The target was the FAD assembly factor SdhE from Deferribacterales.

Target sequence, possibly a single domain of the protein: MQNDPRYKKTIFLCARRAMLENELVLKKFALEYVPKHYSLDDLDDFNLFLEKIYDNDLYEVVMGLKPAESFADKYNIRFLKDIEQYASDARKLGRKLIEIYEDER

Starting nanobody, numbered sequentially along the chain: QVQLQESGGGLVQAGGSLRLSCAASGRTFGIFAMGWFRQAPGKEREFVTAINLIFGFTNYADSVKGRFTISRDNAKNTAYLQMNSLKPEDTAVYYCAGGRTLSSIRSDDGVYWGQGTQVTVSS

Backbone model:
Amino acid sequence: MQNDPRYKKTIFLCARRAMLENELVLKKFALEYVPKHYSLDDLDDFNLFLEKIYDNDLYEVVMGLKPAESFADKYNIRFLKDIEQYASDARKLGRKLIEIYEDER
Amino acid sequence: QVQLQESGGGLVQAGGSLRLSCAASGRTFGIFAMGWFRQAPGKEREFVTAINLIFGFTNYADSVKGRFTISRDNAKNTAYLQMNSLKPEDTAVYYCAGGRTLSSIRSDDGVYWGQGTQVTVSS
């Protein structure tokens, strides 16, 4: 997966966020969750999702302000729900997850 | 509506440490990030650091990386700035800031400000 052009595009699209919180969450999601749960074929659909989603909408889901389900008429909700759960797990893990990210810097 | 109260400033010798606090009170809904700016005499106000209050993500200016650490205590609605290895160049009025996102704080967009606390580092 690391060298596949579709995955390289995923990394690029995750890094192109106006909001730092979105960038930070999506970078970790792309590094940790995507290789374990998405096939290479899923990446074509995921990359389209990343191109379409507005940063304000993503922020509200990532921060737990709105459920992913509230955007079902706009976006591929499978990917948004996966991001929602990942972000929720990161918030529940708190300092431990943050310490892991800071050590990797 | 929103009040940000800084504390912990003062005079310290080069190489020393200080810890700043910023307590948020009032209508704090919509504040999801807090941070610090500083302004030295004759200079423009500059970004120092910020933290997302929900995730704990941090962002640091290059000039303070490795020396300053921002943290939070959400139960007290308080952000802390631990400043170590202080240099005379760190002398400034330090302002607490609150905002919706880390990016909005860094760009000074929709930001609430504290009154400032003086930090003076003697050589």
């Amino acid at each position: 997966m690391q060298n596949d052009p579709r995955y390289k595009k995923t990394i690029f699209l995750c890094a192109r966020r106006a909001m730092l919180e979105n960038e930070l969450v999506l970078k970790k999601f792309a590094l940790e969750y995507v290789p374990k749960h998405y096939s290479l074929d899923d990446l074509d659909d995921f990359n389209l999702f990343l191109e379409k989603i507005y940063d304000n909408d993503l922020y509200e889901v990532v921060m737990g302000l709105k459920p992913a389900e509230s955007f079902a008429d706009k976006y591929n909700i499978r990917f948004l729900k996966d991001i929602e759960q990942y972000a929720s797990d990161a918030r529940k893990l708190g300092r431990k997850l943050i310490e892991i990210y800071e050590d990797e810097r | 509506q929103v009040q940000l109260q800084e504390s912990g400033g003062g005079l310290v010798q080069a190489g020393g440490s200080l810890r700043l606090s910023c307590a948020a009170s009032g209508r704090t809904f919509g504040i999801f990030a807090m941070g610090w700016f500083r302004q030295a005499p004759g200079k423009e106000r500059e970004f120092v650091t910020a933290i997302n209050l929900i995730f704990g993500f941090t962002n640091y200016a290059d000039s303070v990386k490795g020396r300053f650490t921002i943290s939070r205590d959400n139960a007290k609605n308080t952000a802390y700035l631990q400043m170590n290895s202080l240099k005379p160049e760190d002398t400034a009025v330090y302002y607490c800031a609150g905002g919706r996102t880390l990016s909005s704080i860094r760009s000074d967009d929709g930001v609430y400000w504290g009154q400032g606390t003086q930090v003076t580092v003697s050589s």

Every structure and binding outcome here came from computation, and none was measured in an experiment.

The first mutant combined F55Y in CDR2 with L102Y in CDR3, and its computed interface was worse than that of the template, the best design so far. The binder's Phe55 had lain against target Val25, Val62, Met63, Ala87, Ala90 and Arg91, a mostly nonpolar patch. Its Leu102 had touched target Leu20 and Glu21, with a backbone hydrogen bond to the latter. The mutant could not be placed reliably, so neither tyrosine could be singled out.

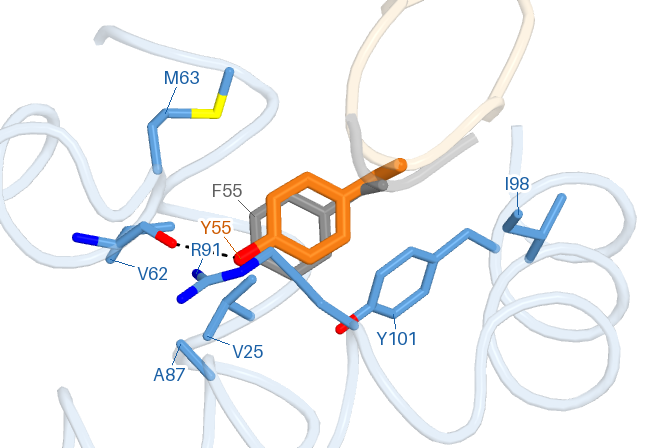
F55Y near target Val25, Val62, Met63, Ala87 and Arg91, with the old side chain gray, the new one orange and the target's residues blue. Each close-up shows one of several predicted models, with close polar atoms joined by dashes; a bond that most other predictions lack is treated as absent in the text.

The predicted effect of F55W on binding was an improvement. Trp55 kept the phenylalanine's contacts except the one with target Met63, and added a hydrogen bond to the backbone of target Val62. The pose shifted, and the binder's Ile54 lost touch with target Arg91. The indole probably suited the site by offering both a broad nonpolar face and an NH donor. This mutant became the template.

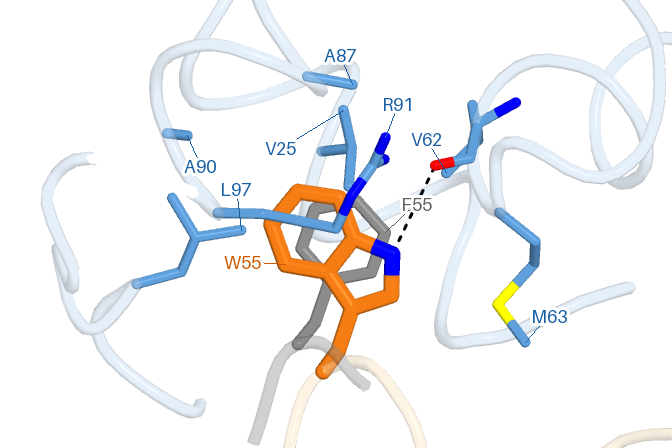
F55W among target Val25, Val62, Met63, Ala87, Ala90 and Arg91.

Relative to the template, I54L with N59K, both in CDR2, was predicted to make the nanobody a much poorer binder. Ile54 had rested on target Met63, while the binder's Asn59 only grazed target Leu20. No dependable pose emerged. Either the changed branching at 54 or the new charge at 59 could have been responsible.

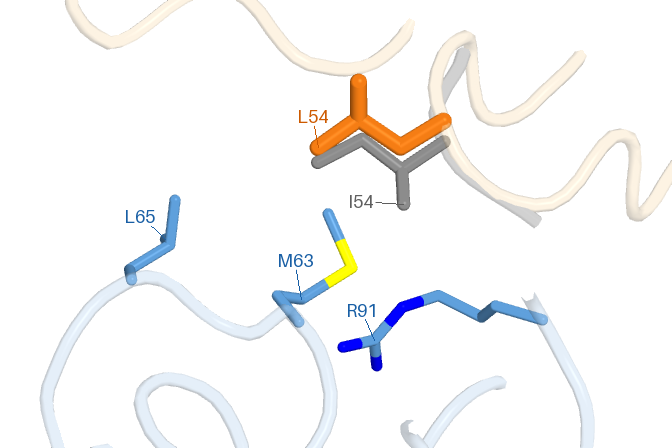
I54L, laid onto the earlier design's pose, beside target Met63, Leu65 and Arg91.

With F57Y in CDR2 and T101I in CDR3, the complex was expected to form far less readily. The binder's Phe57 had covered target Glu21, Leu24 and Val25, and its Thr101 had met target Met19 and Tyr59. The mutant's placement was uncertain. A hydroxyl near nonpolar side chains and extra bulk at 101 were both plausible costs.

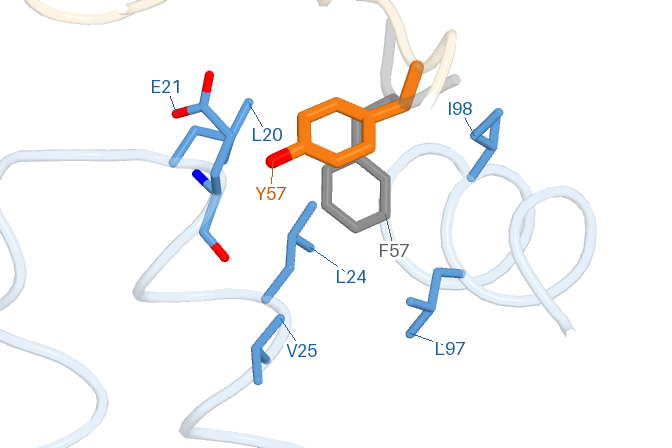
F57Y near target Glu21, Leu24 and Val25.

The computed interface for R100G, in CDR3, was far worse than the template's. Arg100 had leaned on target Tyr59, hydrogen-bonded to it through the backbone and formed a salt bridge with target Glu60. The mutant had no trustworthy pose. Glycine retains the backbone groups, so the loss probably came from the missing side chain or a more flexible loop.

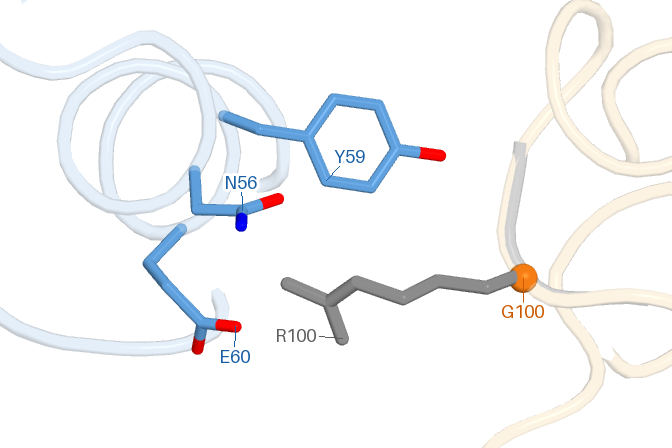
R100G, laid onto the earlier design's pose, with target Asn56, Tyr59 and Glu60.

The modelled effect of R100Q on binding was a large reduction. Again no firm pose was found. Glutamine is shorter than arginine and uncharged, so it may have covered target Tyr59 less well, and it could not form a salt bridge with target Glu60. This swap did not separate the two effects.

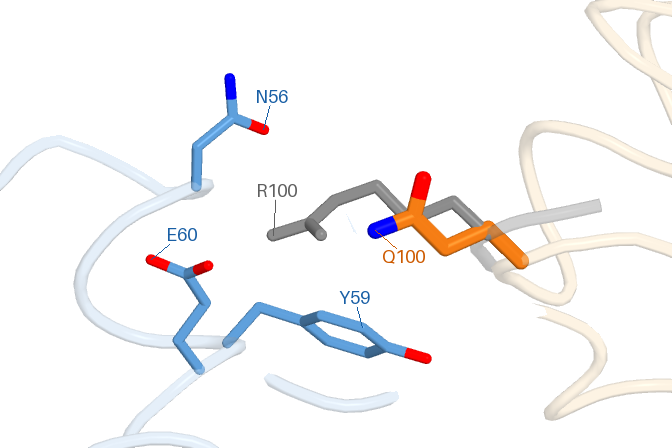
R100Q beside target Asn56, Tyr59 and Glu60.

I54Y together with N59M was predicted to give a much poorer binder than the template. A large ring replaced the compact Ile54 on target Met63, and methionine replaced the asparagine at the edge of target Leu20. With no reliable pose, the cause stayed open. The binder's positions 54 and 59 had again changed together, so either could have been the sensitive one.

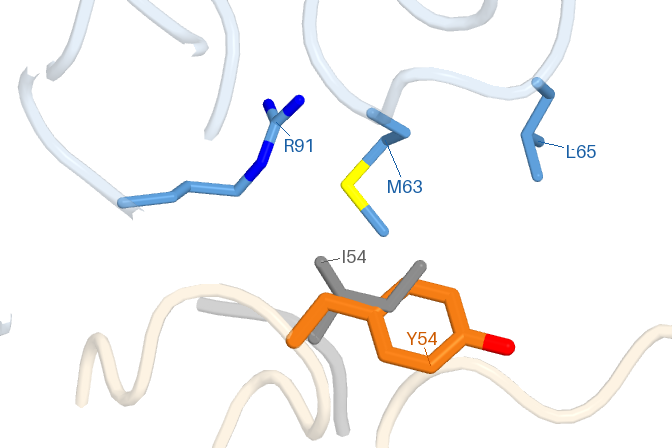
I54Y near target Met63, Leu65 and Arg91.

When the binder carried N52S in CDR2 and S103L in CDR3, its complex was predicted to form much less readily. Asn52 had hydrogen-bonded to target Glu21 and nestled against both it and Met63. The binder's Ser103 had bonded to the backbone of target Ala18. The model could not settle on a pose. Each swap endangered a polar contact, since serine has less reach than asparagine and leucine lacks a hydroxyl.

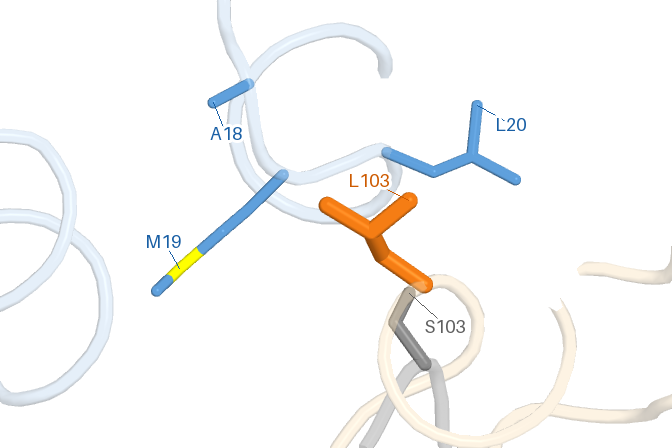
S103L next to target Ala18, Met19 and Leu20.

For the CDR2 pair F57V and T58S, the modelled interface was far worse than that of the template. The mutant's pose was unreliable. The binder's Thr58 had made no lasting contact with the target, so suspicion fell on the loss of the Phe57 ring from target Glu21, Leu24 and Val25, although an effect of Ser58 on the loop was not excluded.

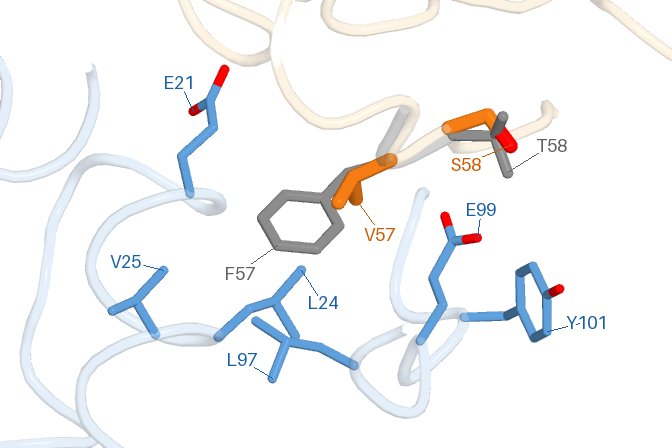
F57V and T58S, laid onto the earlier design's pose, near target Glu21, Leu24 and Val25.

The effect of F57L alone was a large reduction in predicted binding. Leucine kept the position hydrophobic, yet no convincing pose resulted. This suggested that the target surface around Leu24 and Val25 needed the reach and flat shape of a phenyl ring as well as its nonpolar character.

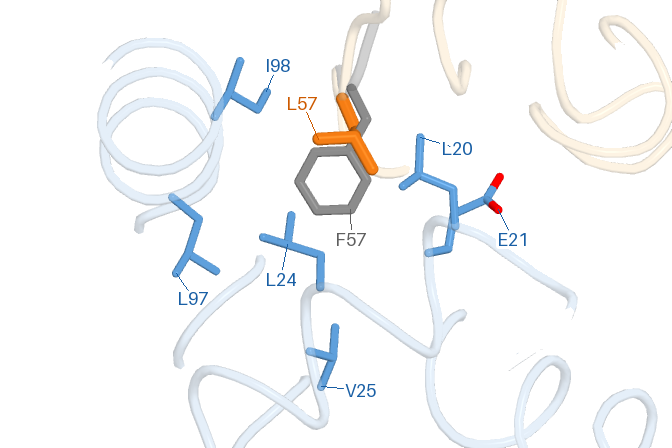
F57L by target Glu21, Leu24 and Val25.

Compared with the template, the CDR3 swaps L102H and R106S made a much poorer binder in the prediction. Leu102 had sat against target Leu20 and Glu21, whereas the binder's Arg106 had no stable partner on the target. The mutant was not placed with any certainty. A polar ring in place of the leucine was the likelier cause, though the pair left that unproven.

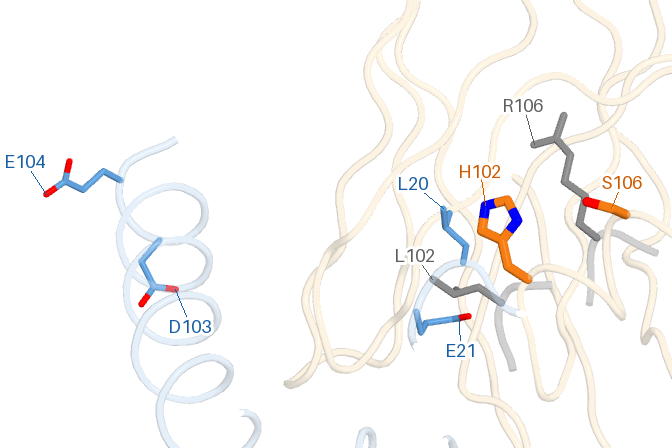
L102H and R106S, with target Leu20, Glu21, Asp103 and Glu104.

With N52S and F57K, the complex was expected to form far less readily. Both original residues had touched target Glu21, and Phe57 had also covered target Leu24 and Val25. Lysine might in principle have paired with the glutamate, but no credible pose appeared. Shortening residue 52 and losing the ring at 57 could each have contributed.

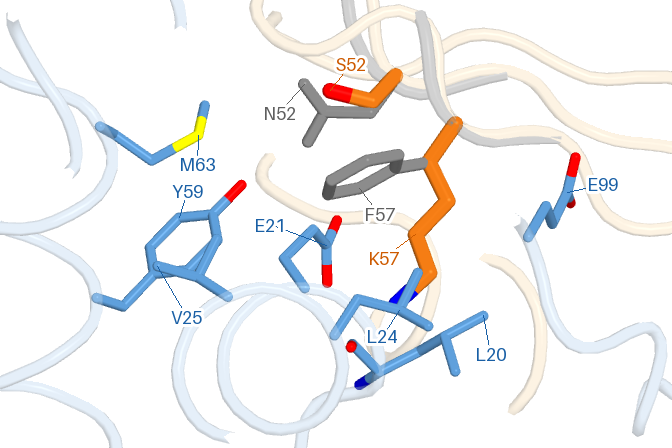
F57K and N52S, laid onto the earlier design's pose, near target Glu21, Leu24, Val25 and Met63.

The predicted interface for L102N was much worse than the template's. Asparagine is close to leucine in size and could in principle have kept the backbone hydrogen bond to target Glu21, but the mutant lacked a dependable pose. The site beside target Leu20 and Glu21 therefore seemed to prefer an aliphatic side chain, in keeping with the tyrosine and histidine mutants.

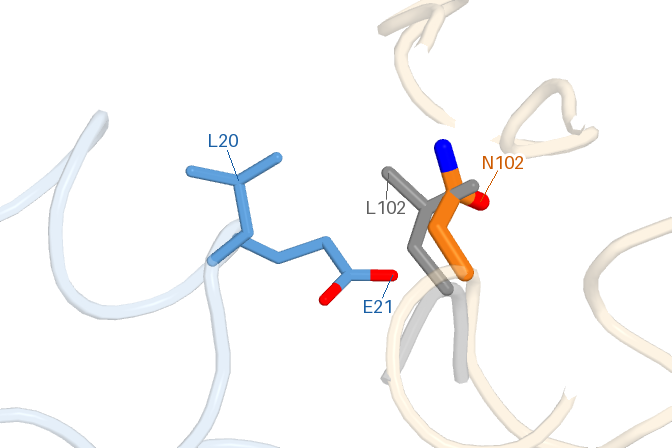
L102N, laid onto the earlier design's pose, beside target Leu20 and Glu21.

The computed effect of N52V with T101I was a steep reduction in binding. Valine removed the amide with which the binder's Asn52 could bond to target Glu21, and isoleucine enlarged the residue facing target Met19 and Tyr59. The pose was again doubtful. Both positions had changed only in pairs, so neither could be blamed alone.

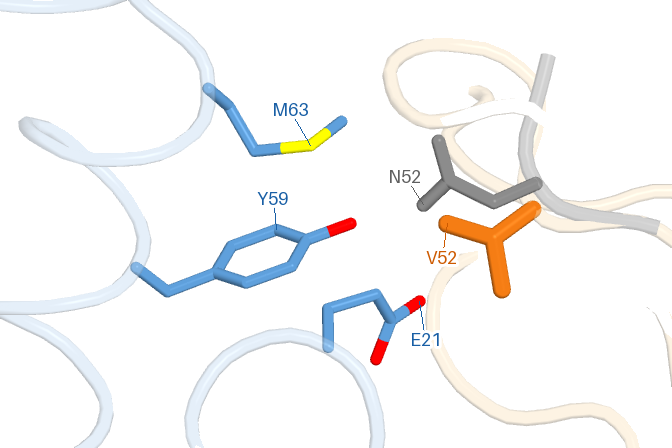
N52V, laid onto the earlier design's pose, with target Glu21, Tyr59 and Met63.

Relative to the template, F32Y in CDR1 with R100Y in CDR3 was predicted to make a better binder. Tyr32 lay on target Met63 and Leu65, just as Phe32 had. Tyr100 kept the packing and backbone hydrogen bond with target Tyr59 but gave up the salt bridge to Glu60. A positive charge at 100 was thus dispensable in this mutant, and a ring may have covered target Tyr59 in a way glycine and glutamine could not. The gain could not be assigned to either swap, and both entered the template.

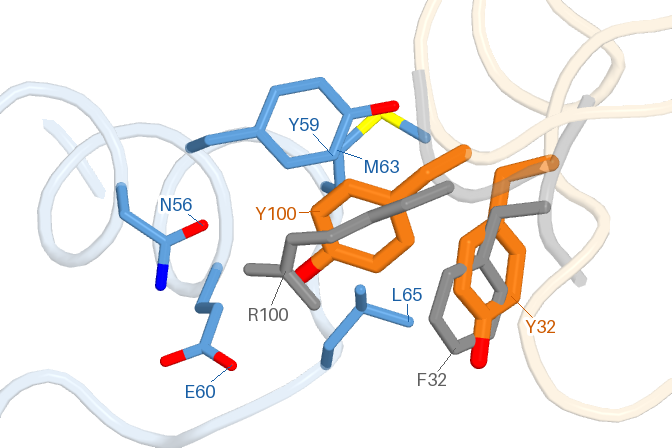
R100Y and F32Y, with target Tyr59, Glu60, Met63 and Leu65.

After T101S, the complex was expected to form more readily. The binder's Thr101 had touched target Met19 and Tyr59, and Ser101 touched only Tyr59, so the contacts did not explain the gain. A tight site that preferred a small side chain would fit both this result and the two isoleucine mutants. The serine was carried forward.

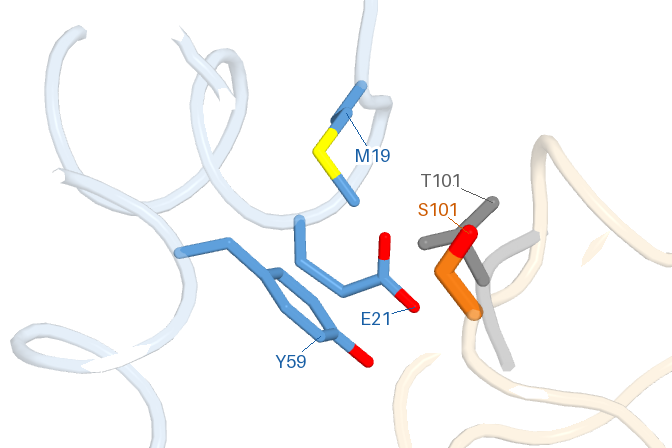
T101S near target Met19, Glu21 and Tyr59.

The computed interface for S103T with R106I, both in CDR3, was better than that of the template. In that template, Ser103 had hydrogen-bonded to the backbone of target Ala18 and Leu20, and Thr103 kept only the Leu20 bond. Ile106 brushed target Leu20, whereas the arginine had made no consistent contact. These small changes did not clearly account for the result or show which swap mattered. Both joined the template.

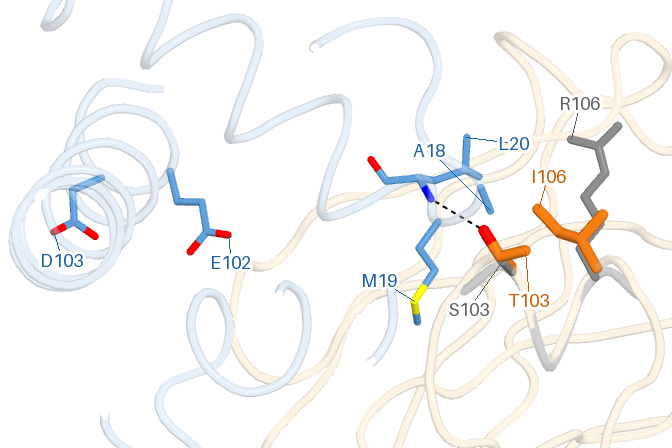
S103T and R106I, with target Ala18, Met19 and Leu20.

The predicted effect of T103K on binding was a reduction. The hydrogen bond from the binder's Thr103 to the backbone of target Leu20 disappeared, and Lys103 only skimmed target Ala18. A short hydroxyl-bearing side chain probably matched this loop's backbone better than a long, flexible, charged one. The template kept its threonine.

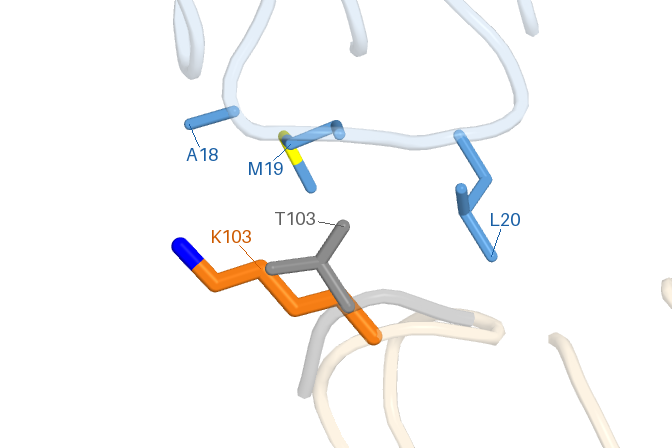
T103K beside target Ala18, Met19 and Leu20.

The best design overall carried F32Y, F55W, R100Y, T101S, S103T and R106I. It was predicted to bind far better than the starting nanobody, and its interface was modelled with confidence. In that model, the binder's Tyr100 also touched target Met19 and hydrogen-bonded to target Glu60.

Final sequence: QVQLQESGGGLVQAGGSLRLSCAASGRTFGIYAMGWFRQAPGKEREFVTAINLIWGFTNYADSVKGRFTISRDNAKNTAYLQMNSLKPEDTAVYYCAGGYSLTSIISDDGVYWGQGTQVTVSS

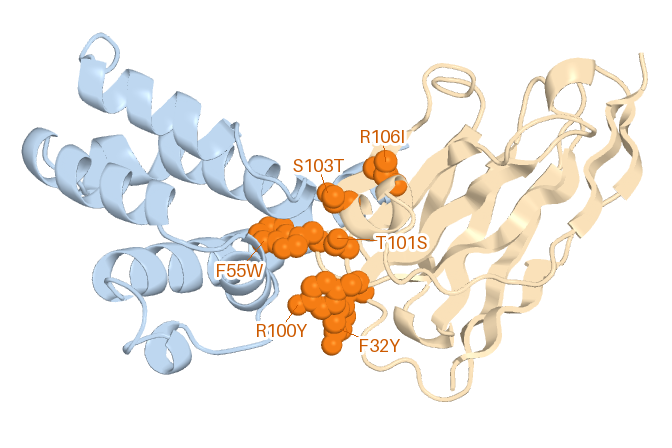
The whole final complex, with the target pale blue, the binder pale orange and the side chains that differ from the start as orange spheres.

On this target, the predictions favored aromatic side chains over the nonpolar helical surface. Binder position 55 did best with tryptophan, spanning target Val25, Val62, Ala87, Ala90 and Arg91 and bonding to the Val62 backbone. Position 57 favored phenylalanine on target Glu21, Leu24 and Val25, and position 100 took tyrosine or arginine against target Tyr59 and Glu60. Tyr32 and Ile54 covered target Met63, with Tyr32 also reaching Leu65, though neither was tested alone.

Around the target stretch from Ala18 to Glu21, the predictions favored compact residues and hydrogen bonds. Asn52 and the backbone of Leu102 held target Glu21, serine suited position 101, and serine or threonine at 103 engaged the target backbone. The clearest things to avoid, from single swaps, were leucine at 57, glycine or glutamine at 100, asparagine at 102 and lysine at 103. Replacing Asn52, Ile54 or Asn59, or enlarging residue 101, also fared badly in the predictions, but those changes were only ever made in pairs.